Designing a nanobody against the acetyltransferase subunit Mak3

The target is Mak3 from Coemansia, the catalytic subunit of the N-terminal acetyltransferase C complex. The site combines one face of a helix with nearby strands and loops.

Target sequence, possibly a single domain of the protein: MASTDIFEYRIYEKESDLEPAMALIDQDLSEPYSIYTYRYFVQQWPNLCILAFNKQADKCIGVIICKLEPHKTNANEYFGVNKTVLNRGYIGMVAVDPQYRKQGVGSSLVMQALDAMKKQGADEVLSERC

Starting nanobody: QVQLQESGGGLVQAGGSLRLSCAAAGRSISDYITGWFRQAPGKEREFVGTMGPGDGSTYYADSVKGRFIISRDNAKNTVYLQMNSLKPEDTAVYYCAAVRYEPRRNIYYIYWGQGTQVTVSS

The predicted pose of the binder on its target:
């Protein structure tokens, strides 16, 4: 029998999702982010915050946290009062449980988050300096 | 910068197989996170699977796991999607995607192919 990685991905849905996400991200940091930093992302862009689970263990083993914000540009100044607005996506945080690295979880989180941001109109995606 | 071109789509009977190719030009595809997505008429684009850069760890959506296989031929600068045991529900336009994070510019570069149609008849 070869039971392999049974991973499931879903977006952030509720405050209790935040605890496992924070645990994954904070373990890789010398100084953890405040709860208010996490809430800033997940309350405004819950559908851009994706969790990965090991289904058998019911354990969160990966997370990506993103935002999508308008960015003003000078492209259409000859129309007067309105400027062209571009949408910029930001990947703020990404973490994968060390026991599950090199199994495609990180790549899958990035790929799915970028797809979600592009579906919502992102023109470009950057890393947030968190 | 990379340019992606899918090929290999077509009409196939349920239970059949098809191999899609995603040929890359401009840069080595092994430097990118690559992936496959699909979109059926009237539905949202759906993740199919991904392959990481370098040695290429893979992950697949549950709906295709065990039936679809992503592979890469670095010499041909091409990523493949082998689709086996095809079902009518697999009918969709299939897109390949490539992603690279560039630390010096702090930007994720995202490239999409134009898509290739796969139709699975019952």
């Amino acid at each position: 029998m070869a039971s392999t990685d049974i991973f499931e991905y879903r977006i952030y849905e509720k405050e209790s999702d935040l605890e496992p996400a924070m645990a994954l991200i904070d373990q890789d940091l010398s100084e953890p982010y405040s709860i208010y930093t996490y809430r800033y992302f997940v309350q405004q862009w819950p559908n851009l915050c994706i969790l990965a689970f090991n289904k058998q263990a019911d354990k969160c083993i990966g997370v990506i946290i993103c935002k999508l914000e308008p960015h003003k540009t000078n492209a259409n100044e000859y129309f007067g009062v309105n400027k062209t607005v571009l949408n910029r996506g930001y990947i703020g945080m990404v973490a994968v449980d060390p026991q599950y690295r090199k199994q495609g979880v990180g790549s899958s989180l990035v790929m799915q988050a970028l797809d979600a941001m592009k579906k919502q109109g992102a023109d470009e995606v950057l890393s947030e300096r968190c | 910068q990379v340019q992606l071109q899918e090929s290999g789509g077509g009409l196939v009977q349920a239970g059949g197989s098809l191999r899609l190719s995603c040929a890359a030009a401009g840069r080595s595809i092994s430097d990118y996170i690559t992936g496959w997505f699909r979109q059926a008429p009237g539905k949202e684009r759906e993740f199919v699977g991904t392959m990481g850069p370098g040695d290429g760890s893979t992950y697949y959506a549950d709906s295709v796991k065990g039936r679809f296989i992503i592979s890469r031929d670095n010499a041909k600068n091409t990523v493949y999607l082998q689709m086996n045991s095809l079902k009518p529900e697999d009918t969709a336009v299939y897109y390949c995607a490539a992603v690279r994070y560039e630390p010096r510019r702090n930007i994720y570069y995202i490239y999409w192919g134009q898509g290739t149609q796969v139709t699975v008849s019952s």

All structures and binding effects described here come from a prediction model, not from experiments. Residues are numbered sequentially along each chain, without an antibody numbering scheme.

At the start, the nanobody's Ile33, Phe37, Ala97 and Val99 surround Met111 on the target helix, while its CDR3 loop runs beside target Val125 to Ser127. Each candidate is made from, and compared with, the parent sequence, meaning the best design so far. Substitutions are always in the nanobody.

What happens with Gly52 to Ser in CDR2, plus Asn106 to Gly, Tyr108 to Trp and Ile110 to Leu in CDR3? The combination is predicted to be advantageous and becomes the parent sequence. Ser52 gains a hydrogen bond to target Ser107, and Leu110 reaches target Leu114 as well as Lys118. Positions 106 and 108 give up some contact with target Ser127 but keep their backbone pairing with the strand, and Trp108 covers the same hydrophobic patch as the tyrosine. No single substitution can take the credit.

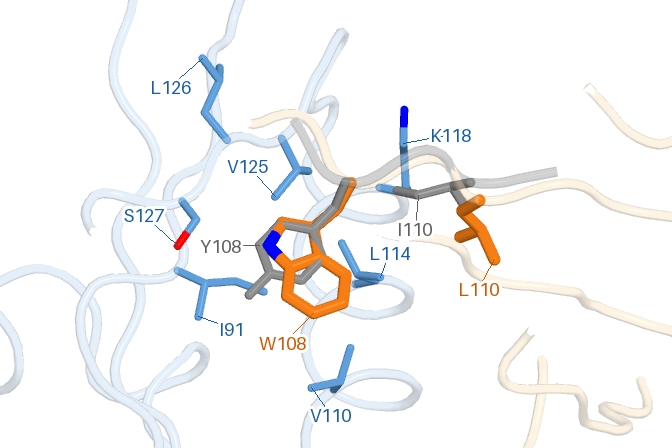
Tyr108 to Trp and Ile110 to Leu, with old side chains gray, new ones orange and target residues, including Ile91, Leu114 and Lys118, blue. Dashes in these pictures mark polar contacts in a single prediction; the text counts only contacts that most of the models share.

How does Ala97 to Ile, at the base of CDR3, fare? It is predicted to be strongly damaging. The alanine's methyl group rests against target Met111, whereas the candidate cannot be placed reliably on the target. There is probably too little room for a larger, branched side chain.

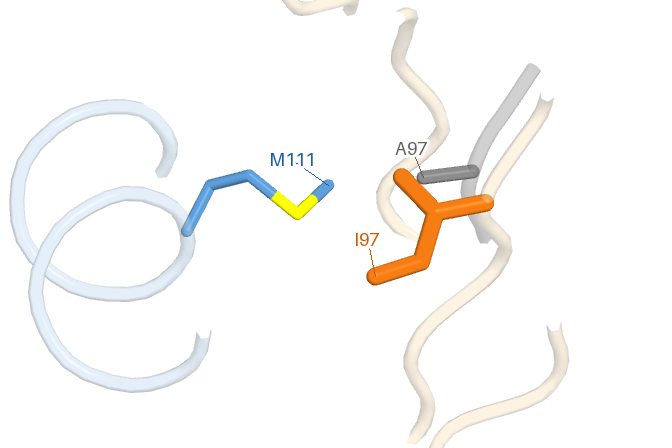
Ala97 to Ile beside target Met111.

What about Val99 to Asp in CDR3? The prediction is that this is severely damaging. Valine touches target Met111 and Leu114, and with aspartate no dependable complex emerges. The likely reason is the cost of burying a charge against hydrophobic side chains.

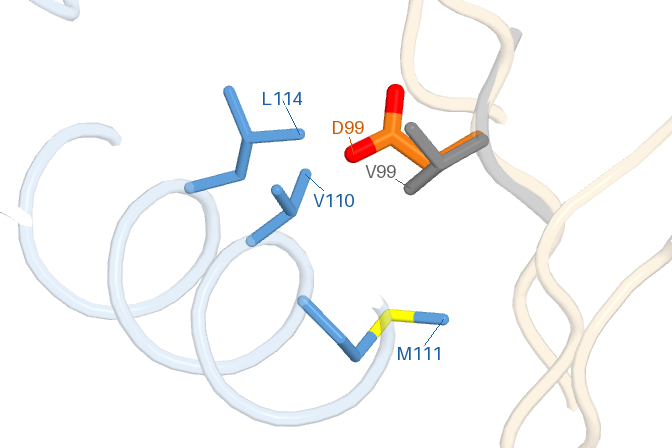
Val99 to Asp, overlaid on the parent's pose, with target Val110, Met111 and Leu114.

Does Leu110 to Phe make a difference? It is predicted to be tolerated, with no real change, so the parent sequence keeps leucine. Both side chains lie against target Leu114 and Lys118, suggesting that this position has space for a ring but gains little from one.

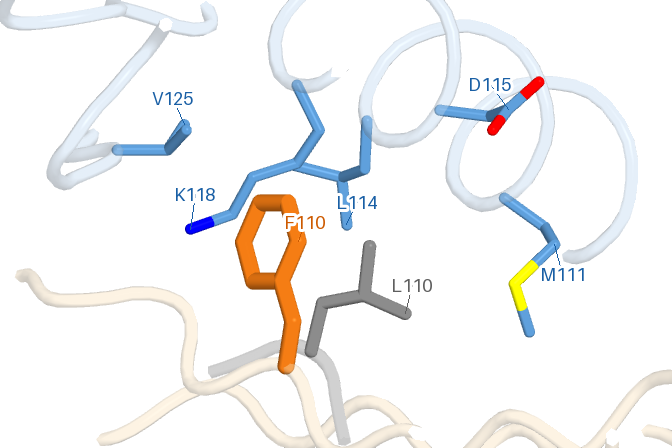
Leu110 to Phe near target Leu114, Asp115 and Lys118.

What follows from Asp55 to Gly in CDR2 with Tyr101 to Val, Trp108 to Tyr and Leu110 to Met in CDR3? Together they are predicted to be highly damaging. In the parent, Asp55 and Tyr101 only graze the target, while Trp108 and Leu110 share target Leu114. The candidate's placement is too uncertain for contacts to explain the loss.

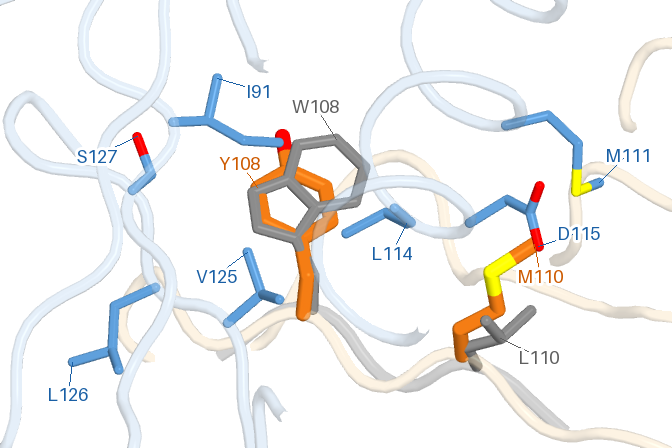
Trp108 to Tyr and Leu110 to Met near target Ile91, Leu114 and Val125.

What does Ile33 to Pro do in CDR1? A large damaging effect is predicted. Isoleucine spans target Ser107, Val110 and Met111, but proline reaches only Ser107. The nanobody's Thr50 and Ala97 also lose their contact with Met111, so Ile33 may help seat the whole cluster on the helix.

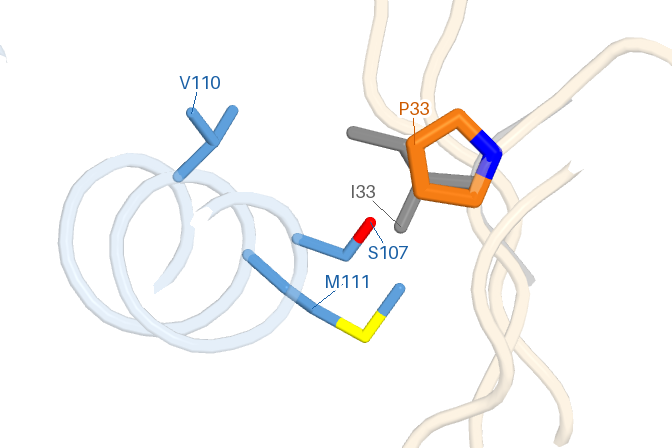
Ile33 to Pro facing target Ser107, Val110 and Met111.

And if Thr34 to Asn in CDR1 joins three reversions, Ser52 to Gly, Gly106 to Asn and Trp108 to Tyr? This candidate is predicted to be tolerated, about level with the parent sequence, which stays. Position 34 remains marginal to the interface. The hydrogen bond to target Ser107 goes, as does the contact of nanobody Ile107 with target Leu126, but Asn106 and Tyr108 regain packing against target Ser127. These changes may offset one another.

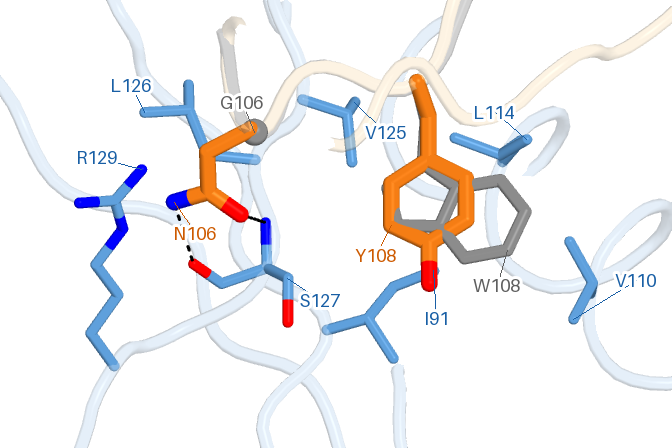
Trp108 to Tyr and Gly106 to Asn along target Val125, Leu126 and Ser127.

Where do Ser52 to Gly, Asp55 to Glu, Tyr101 to Val and Ile107 to Phe lead? The set is predicted to be strongly damaging. Glu55 settles against target Lys102, and Phe107 adds target Arg88 to its contact with Leu126. Meanwhile, the bond to target Ser107 disappears and position 101 loses its faint touch on the target. The contacts do not clearly explain so large a drop, and new contacts evidently need not mean a better design.

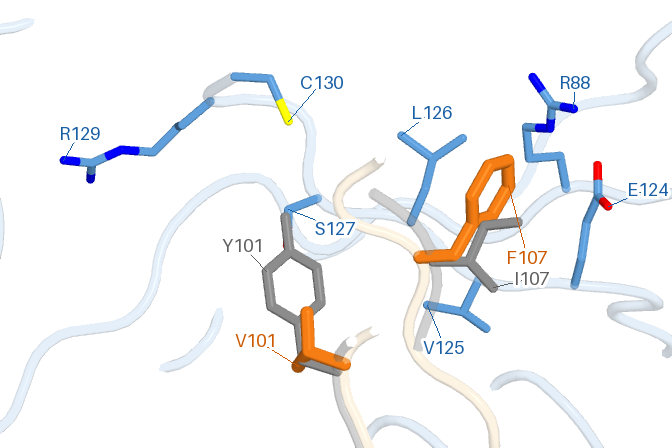
Ile107 to Phe and Tyr101 to Val near target Arg88, Leu126 and Arg129.

How do Gly35 to Leu, Tyr59 to Thr, Pro103 to Tyr and Ile107 to Val, spread across all three CDRs, perform? They are predicted to be very damaging, leaving no trustworthy binding geometry. In the parent, Tyr59 lies against target Phe7, Tyr9 and Ser108 and hydrogen bonds to the Phe7 backbone, a reach that threonine probably lacks. Leucine at 35 might also crowd target Met111, though neither effect is isolated.

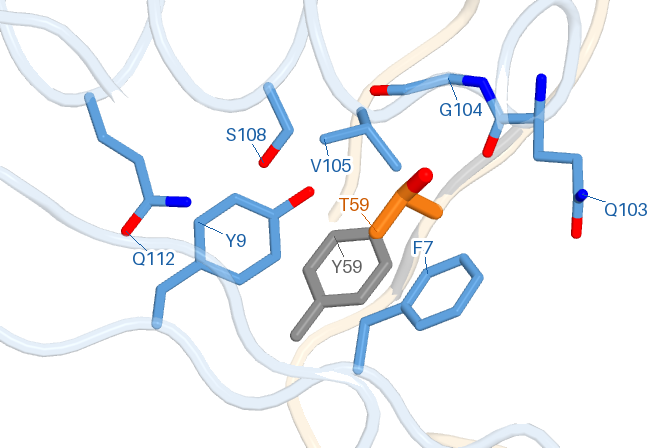
Tyr59 to Thr, superimposed on the parent's pose, with target Phe7, Tyr9 and Ser108.

What is the effect of Ile33 to Ser? Serine is predicted to be severely damaging. It only brushes target Ser107 and Met111, and nanobody Thr50 and Ala97 again lose Met111. Since serine and proline behave alike, the missing hydrophobic bulk is a likelier cause than proline's rigidity alone.

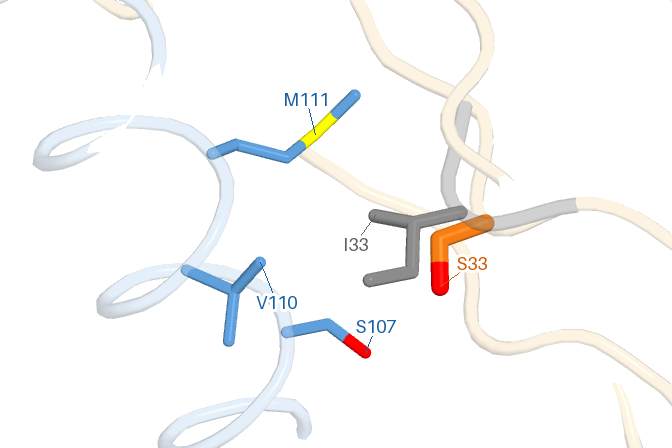
Ile33 to Ser beside target Ser107, Val110 and Met111.

What comes of combining Asp55 to Tyr, Tyr59 to Ile, Ala97 to Tyr and Trp108 to Thr? The result is predicted to be highly damaging, and no convincing complex forms in the model. The candidate removes the aromatic rings that meet target Phe7 and Ile91 and puts a bulky one where alanine meets target Met111. Any of these could contribute.

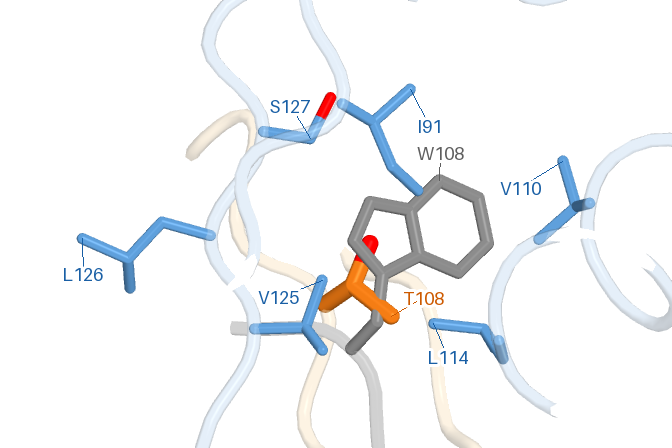
Trp108 to Thr with target Ile91, Val110, Leu114 and Val125.

How does the nanobody respond to Ile33 to Thr, Thr58 to Ser, Tyr101 to Pro and Pro103 to Tyr? This group is predicted to be strongly damaging, with its position on the target unresolved. Of the replaced residues, only Ile33 makes substantial contact, so a smaller, polar side chain there is a plausible cause. Moving a proline within CDR3 could also reshape that loop.

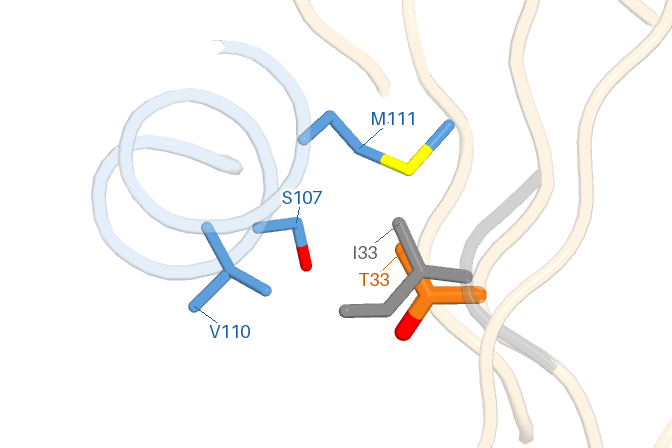
Ile33 to Thr near target Ser107, Val110 and Met111.

Does Gly106 to Asp alter anything? Aspartate is predicted to be tolerated and essentially neutral, and it is not carried forward. Both residues bond to target Ser127 backbone to backbone, which may be why the side chain matters little.

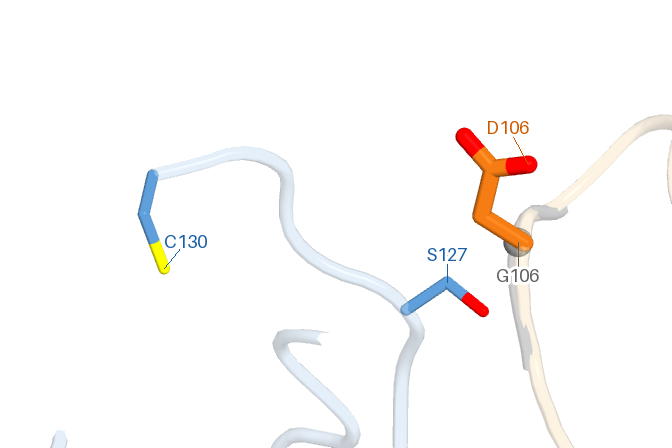
Gly106 to Asp beside target Ser127 and Cys130.

What of Gly35 to Val, Thr50 to Tyr, Ser52 to Asp and Trp108 to Tyr? These substitutions are predicted to be very damaging and yield no reliable arrangement on the target. In the parent, Gly35, Thr50 and Ser52 face the target helix around Ser107, Ser108 and Met111. Larger side chains may crowd this surface, but their effects cannot be separated.

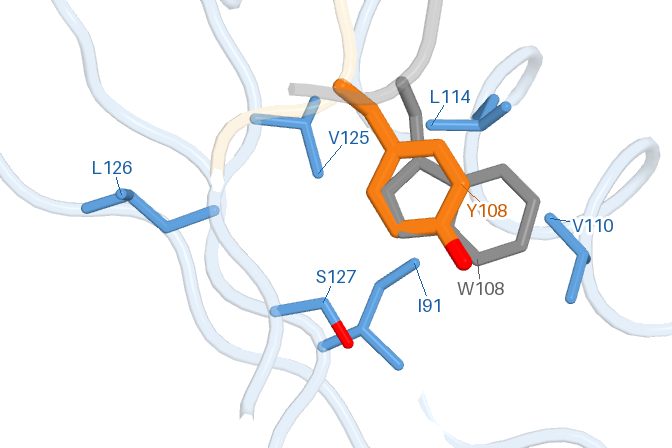
Trp108 to Tyr among target Ile91, Leu114, Val125 and Ser127.

How does Val99 to Ala compare? It is predicted to be advantageous and enters the parent sequence. Alanine keeps target Met111 but lets go of Leu114, and nanobody Trp108 loses target Leu126. In return, nanobody Tyr101 hydrogen bonds to the backbone of target Ser127, and framework Trp112 meets target Asp115. A smaller side chain that, unlike aspartate, stays nonpolar may let CDR3 settle more favorably.

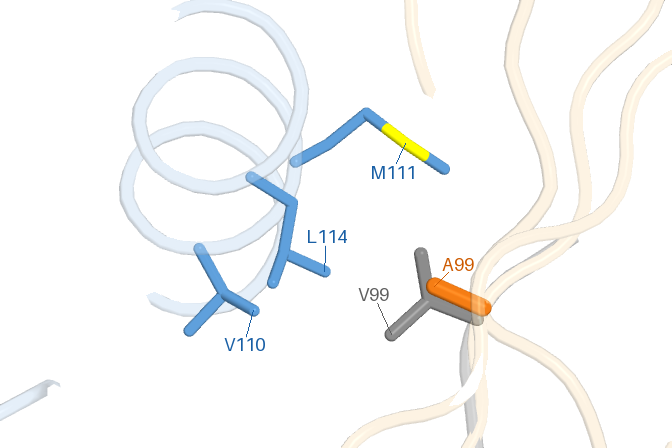
Val99 to Ala facing target Val110, Met111 and Leu114.

That candidate is the best overall, with a confidently modelled interface and a large predicted advantage over the start. It carries Gly52 to Ser, Val99 to Ala, Asn106 to Gly, Tyr108 to Trp and Ile110 to Leu.

Final nanobody: QVQLQESGGGLVQAGGSLRLSCAAAGRSISDYITGWFRQAPGKEREFVGTMSPGDGSTYYADSVKGRFIISRDNAKNTVYLQMNSLKPEDTAVYYCAAARYEPRRGIWYLYWGQGTQVTVSS

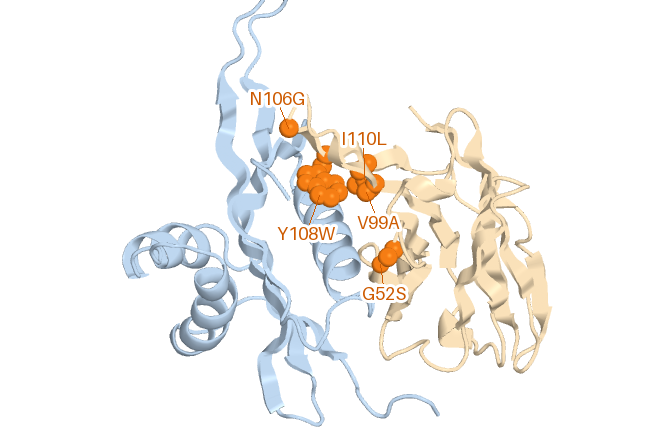
The final complex, with the target pale blue, the nanobody pale orange and side chains that differ from the start as orange spheres.

Against this target, the predictions favor a close, largely nonpolar fit around Met111, with the nanobody supplying isoleucine at 33, phenylalanine at 37, threonine at 50 and alanines at 97 and 99. They also favor an aromatic residue at 108 over target Ile91, Val110, Leu114 and Val125, and leucine or phenylalanine at 110. Position 106 pairs through its backbone and accepts several side chains. Around this core, the best design has Tyr59 against target Phe7, Ser52 bonded to target Ser107, and a salt bridge from framework Arg45 to target Asp115.

The predictions argue against shrinking Ile33, enlarging Ala97 or putting a negative charge at 99. Less certainly, because these changes occur only in combinations, they also discourage bulk at 35 and 50 and the loss of the rings at 59 and 108.